# Nanobody variants against a putative Bifidobacteriaceae esterase

The nanobody covers a patch of helices and loops in the C-terminal part of a putative esterase from Bifidobacteriaceae. This surface combines a tryptophan, a tyrosine and several small nonpolar residues with acidic and basic side chains.

Target sequence: MMIGVEPIAFHVDGGTRGPLTLRGTKYLPEHFDEHGKAPVALLFHGFGGNRIDFSGFMVQMARELAERGLVAVTYDRAGHGESDGSFYDTTVTGDVSDALQVAEAVRNLPGCDPDNLHLAGLSLGAVIATWTAPRLAVQPRSIALCSIAASYADEIRGGHLQGCSLSMLDDLGYFDFMGVAMGRAMIDDATASDPYAQAWGFVGRAKFVHGTKDFIPIEYARRYRDVYGERMDLLEIKGGDHGFGNVEHRRIVMQGVGEFISSQAI

Starting nanobody: QLQLVESGGGLVQAGGSLRLSCTASGSTWSMGWFRQGPGKEREFVASIRISSGTTYYADSVKGRFTISRDNAKNTLYLQMNSLKSEDTAVYYCAALYYVGKYRVRLHWGKGTRVTVSS

Computed backbone of the complex, before any changes:
């Protein structure tokens, strides 16, 4: 095995949520030198997911980047997977607050170059990456954004999330997402937020990857041209769905993201 | 280096109006206004993409504030109407400007203080 795979934990100040331990996985390139200065990538999973997410999508991306010489890190966001916190309290704003602390820890890992950070995300994790990037004191060089769920705020304002009515919050006191309860905090956070405005201020390059058959219309990705201008590249996957649930599509996505991030890491 | 000069801050009664100005010393790609209230983090207020004129606003100011620009003067404006005490803050102009074909930099002005009295 050329890629090293190790557990890692991050201790973050969760604000009103108290201290939280977030659990992750570190992927090390072949011939990793802990005294060296490898480029590093931090990866964000989708809504209600975990650091493996969508049939190993996060693992595939982490391995692709590690095979290209980066240290790659995945983690479970608060209230997800094996991490502390409650899904009931989840918000994009809270996830970004945590991500800022995780990104600082990650860039300072032994063997990593703190000036050579990259972010990548899937679905809602892509939204989190776009908000986190401009808020870091030293910004990442690049961000890669797969199936960006910038529609989430419009869906919630319309009374739905992923096709399910939010009316159950009034009836039950929670939104039932596949057996995990989400509270009203996400609703309030989303209705107070404009995902495109929150992305303003990033100076690096951005690559978007989006399927033409994604339930999230590709127009939500195209709209980021107003945020990034010529610094944006968009790879459209003809026939691709939200998770790129096809071997050929996954290969194109991983190659596209890998080539892009590697080119920005030089 | 790009310079940003803000003006127009001051003391105003609740319900009143102010117009902030920010003049850039060179071409910019996008410009925006941020603010930082007492004991708070800096927050987004409004932005504009220079070439397209596309604007974005924070929900807390939508309908009350209008961002605009005068291309000939290279000047960004923020018209603030129906001011509330919670609008009290230092307002910062910010700009993204090209330093290469695919490279931009973010530059912040020094800020202008707005105080809204009840």

All structures here are computer models, and every effect on binding is predicted from them rather than measured. Residues are numbered sequentially along each chain, not by an antibody scheme. Each variant is made from the best design so far, called the template, and compared with it.

## Around target Asp226 and Trp200

The first variant carries R49Y, replacing a nanobody arginine that lies against target Asp226. Predicted affinity is much higher, and the variant becomes the template. Tyr49 keeps the Asp226 contact and also reaches target Trp200 and Val227. Elsewhere, nanobody Trp29 gains a hydrogen bond to the Val227 backbone and Tyr56 meets target Asp194, while nanobody Asp59 loses its salt bridge to target Arg157. The aromatic ring probably suits this partly nonpolar spot better than a flexible, charged side chain.

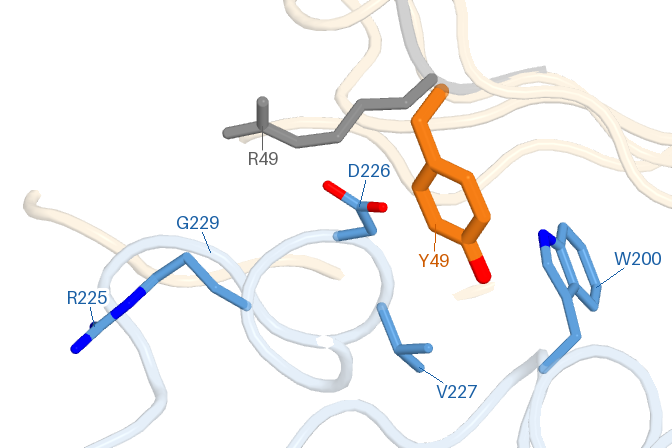
R49Y beside target Trp200, Asp226 and Val227, with the old side chain in gray, the new one in orange and target residues in blue. Dashes in these pictures mark polar contacts in a single prediction; the discussion ignores those that don't recur across predictions.

Y49R, which takes the tyrosine away from target Trp200, Asp226 and Val227, is paired with V104I, at a valine touching target Val203 and Arg231. The combination is predicted to be very harmful, and the template stays. The variant cannot be placed reliably on the target. Losing the tyrosine is a likely contributor, and the effect of isoleucine cannot be separated from it.

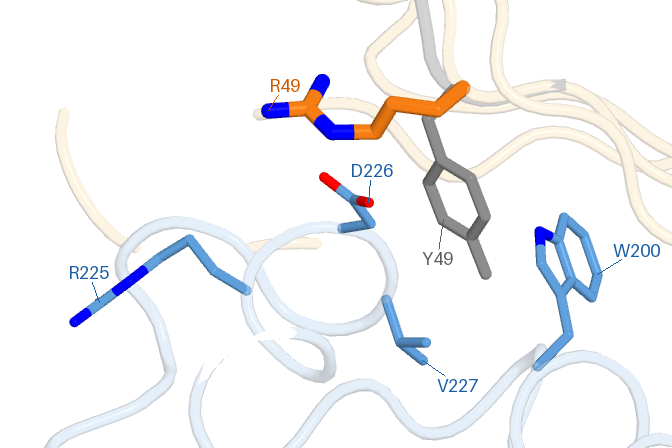
Y49R with target Trp200, Arg225, Asp226 and Val227.

The next variant combines S30D and L96I. In the template, Ser30 hydrogen-bonds to target Trp200, and Leu96 rests on target Trp200 and Gly201. Predicted affinity is far lower, with no dependable model of the complex. A charge beside the tryptophan could be costly, as could branching closer to the backbone at position 96, but neither mutation is tested alone.

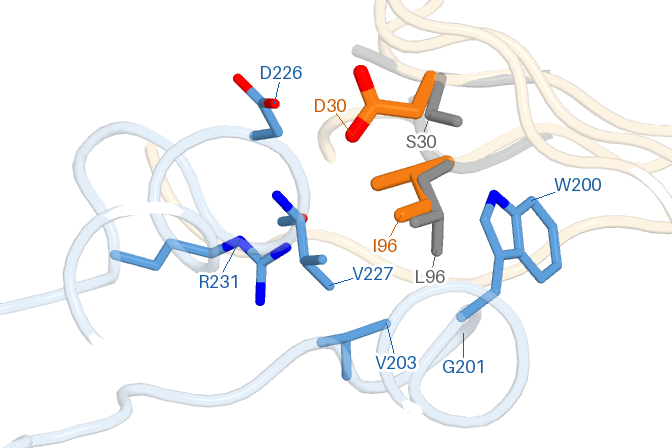
S30D and L96I overlaid on the template's pose, near target Trp200, Gly201 and Val227.

S47Y puts a large ring in place of a nanobody serine that touches target Trp200. This mutation is predicted to be harmful and is not kept. Tyr47 contacts target Trp200 and Ala197 and hydrogen-bonds to the Ala197 backbone. Nanobody Trp29 and Tyr102 pick up target Asp226 and Arg205 respectively, while nanobody Asp59 leaves target Ala192. These changes are mostly gains, so the contacts do not explain the result.

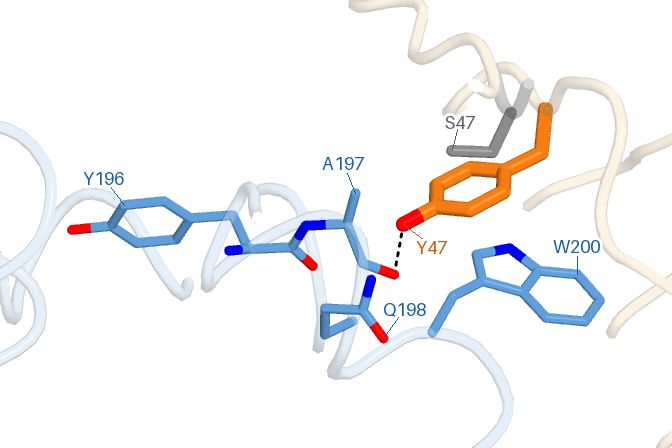
S47Y next to target Tyr196, Ala197 and Trp200.

## The target loop from Trp200 to Val203

Y102W and L106Y together enlarge two residues of the nanobody's CDR3, where Tyr102 contacts target Glu230 and Leu106 leans on target Trp200. The pair is predicted to be severely damaging, and the binding geometry is left uncertain. A tyrosine may fit poorly in the leucine's place, although the tryptophan at position 102 could equally be responsible.

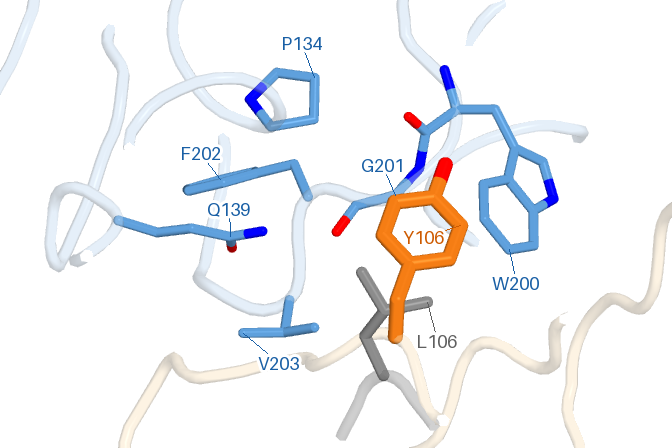
L106Y superimposed on the template's pose, with target Gln139, Trp200 and Gly201.

V104L lengthens the nanobody side chain that sits against target Val203 and Arg231. Predicted affinity is higher, so the mutation joins R49Y in the template. Leu104 retains both contacts, and its backbone now hydrogen-bonds to that of Val203. Nanobody Tyr102 gains contact with target Arg205, and nanobody Trp29 loses target Tyr228. Leucine branches farther from the main chain than valine, which may let the backbones approach while preserving nonpolar packing.

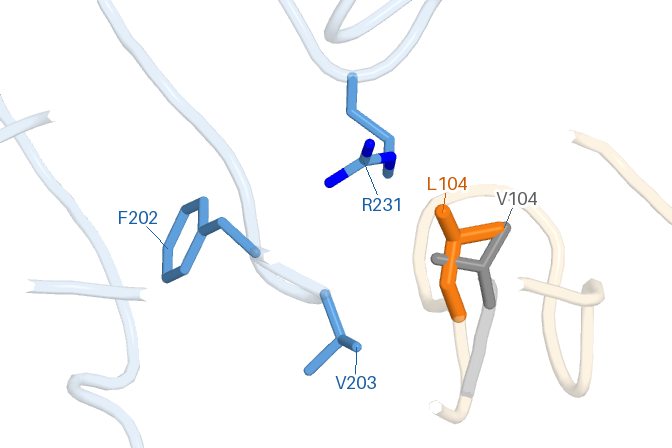
V104L beside target Phe202, Val203 and Arg231.

A94H and L106F alter two nanobody residues that both touch target Trp200. For this variant, predicted affinity is much lower and no trustworthy arrangement emerges, so the template is unchanged. Each mutation brings a ring next to the tryptophan, making crowding by either or both a plausible cause.

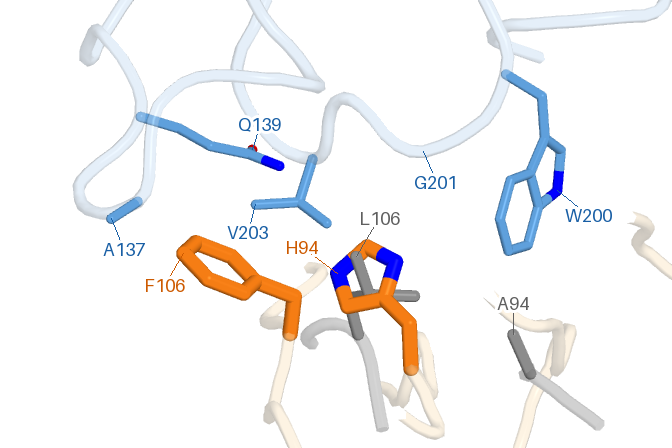
A94H and L106F near target Gln139, Trp200 and Gly201.

L96N swaps the leucine lying on target Trp200 and Gly201 for a polar residue of similar size. The swap is predicted to be highly damaging. Without a reliable complex there are no new contacts to inspect, but an amide is probably a poor substitute for hydrocarbon here, since burying it sheds water and calls for hydrogen-bond partners.

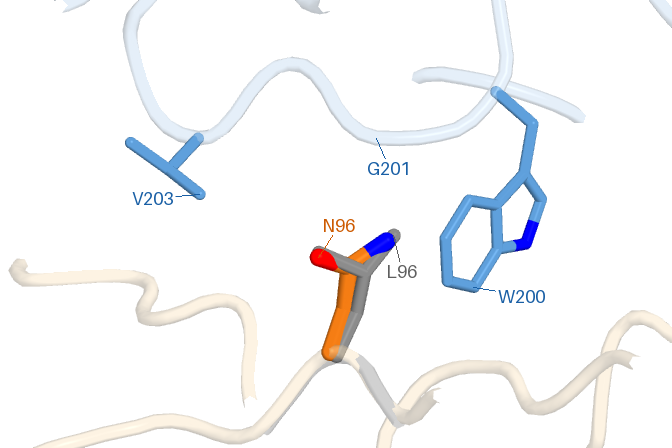
L96N placed on the template's pose, with target Trp200, Gly201 and Val203.

L96W instead offers target Trp200 and Gly201 a large aromatic side chain in place of the same leucine. Predicted affinity is far lower, and the nanobody's position is unresolved. Hydrophobic character alone appears insufficient, and the indole may be too big for the space. The template keeps Leu96.

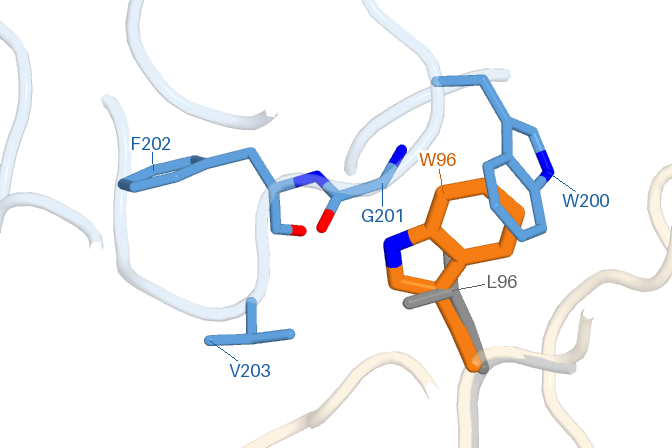
L96W overlaid on the template's pose, along target Trp200 to Val203.

## The flanks at target Asp226 and Arg231

T54I and G100A come together in the next variant. Nanobody Thr54 only grazes target Asp226, and nanobody Gly100 has no persistent contact with the target. The pair is predicted to be advantageous, and both mutations enter the template. Ile54 now packs against Asp226, while Ala100 still lacks a steady partner. The isoleucine may add useful contact area and the alanine may stiffen CDR3, but the gain cannot be assigned to either.

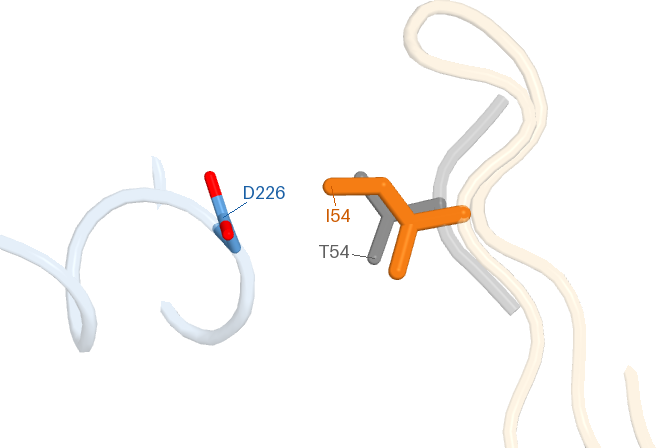
T54I next to target Asp226.

L104T replaces the leucine that contacts target Val203 and Arg231 and shares a backbone hydrogen bond with Val203. Much lower predicted affinity follows, and leucine stays. Thr104 keeps the backbone bond and the Arg231 contact, and even adds a hydrogen bond to the Val203 backbone, but no longer packs against that valine. Nanobody Tyr98 gains a hydrogen bond to the backbone of target Glu230, while nanobody Ser30 and Tyr102 lose packing with target Trp200 and Arg231 respectively. The added polar bonds apparently do not repay the lost packing.

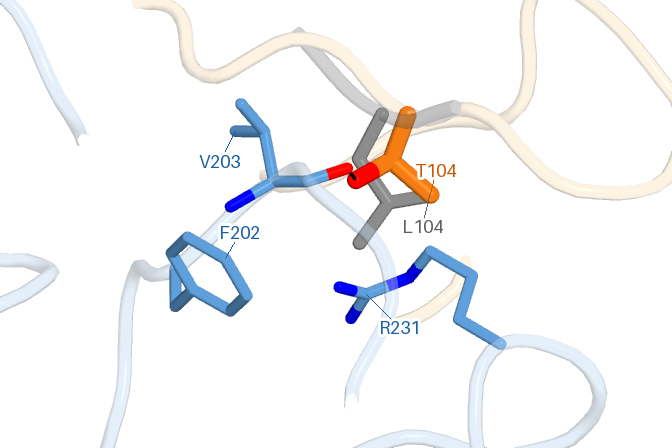
L104T with target Phe202, Val203 and Arg231.

## The target segment from Asp194 to Gly201

L96V shortens the nanobody leucine that covers target Trp200 and Gly201 while keeping it aliphatic. The mutation is predicted to be very harmful, and the modelled complex is too uncertain to read. Valine may fall short of the surface that leucine reaches, or its branch near the backbone may fit badly.

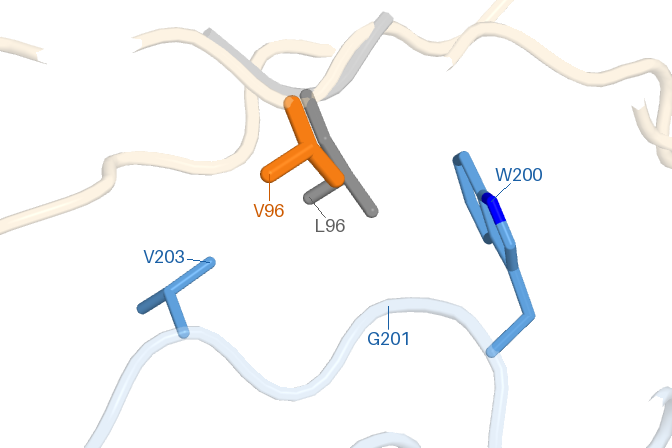
L96V beside target Trp200, Gly201 and Val203.

With L96F, a phenyl ring takes over from the leucine at target Trp200 and Gly201. Predicted affinity is again far lower, with no convincing binding mode. Taken with the asparagine, tryptophan and valine variants, this suggests that the site selects for leucine's size and shape as well as its nonpolar character.

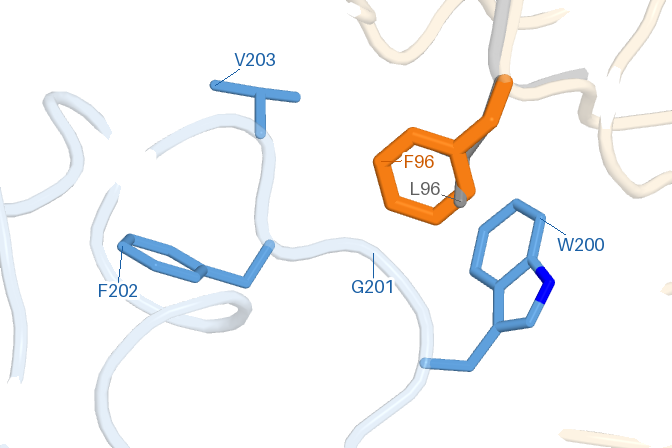
L96F superimposed on the template's pose, with target Trp200, Gly201, Phe202 and Val203.

Y56R and A94K introduce two positive charges. Nanobody Tyr56 lies across target Asp194, Tyr196 and Ala197, and nanobody Ala94 abuts target Trp200. Together they are predicted to be strongly damaging, and neither is kept. No reliable structure shows whether the arginine could pair with Asp194. Losing the tyrosine's flat surface or forcing a lysine against the tryptophan could each account for the result.

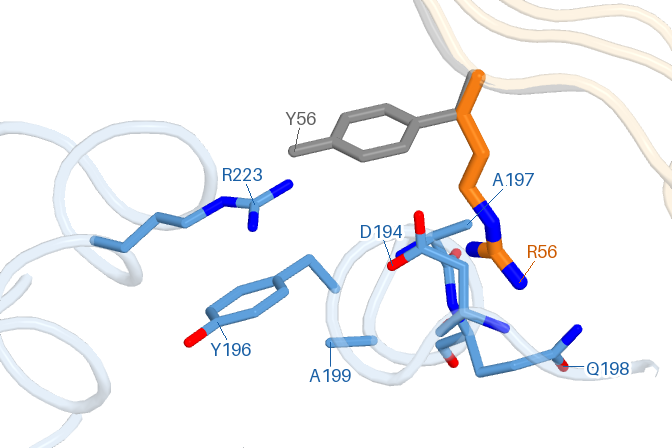
Y56R placed on the template's pose, near target Asp194, Tyr196 and Ala197.

## The interface as a whole

The best design carries R49Y, T54I, G100A and V104L. Its predicted affinity is much higher than that of the starting nanobody, and its interface is modelled with confidence.

Final nanobody: QLQLVESGGGLVQAGGSLRLSCTASGSTWSMGWFRQGPGKEREFVASIYISSGITYYADSVKGRFTISRDNAKNTLYLQMNSLKSEDTAVYYCAALYYVAKYRLRLHWGKGTRVTVSS

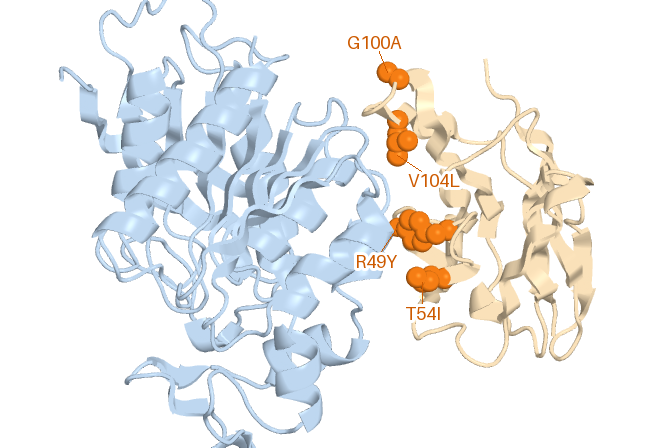
The final complex, with the target in pale blue, the nanobody in pale orange and the side chains that differ from the start as orange spheres.

The predictions favor a binder that surrounds target Trp200 with closely fitted, uncharged side chains: small ones at Ser30, Ser47 and Ala94, aromatic ones at Phe34 and Tyr49, and leucines at 96 and 106. The clearest preferences are for Tyr49, which spans target Trp200, Asp226 and Val227, for Leu96, which outranks every replacement tried, and for Leu104, which combines packing with a backbone hydrogen bond at target Val203. Around this core, the favored design sets Trp29 by target Val227 and Gly229, Ile54 on Asp226, Tyr56 on Tyr196 and Ala197, and Tyr102 among Arg205, Glu230 and Arg231.

The predictions argue against a polar, shorter or aromatic residue at nanobody position 96, threonine at 104 and tyrosine at 47, even where new hydrogen bonds form. Added bulk or charge at positions 30, 56, 94, 102 and 106 also looks unfavorable, although that evidence comes only from paired mutations.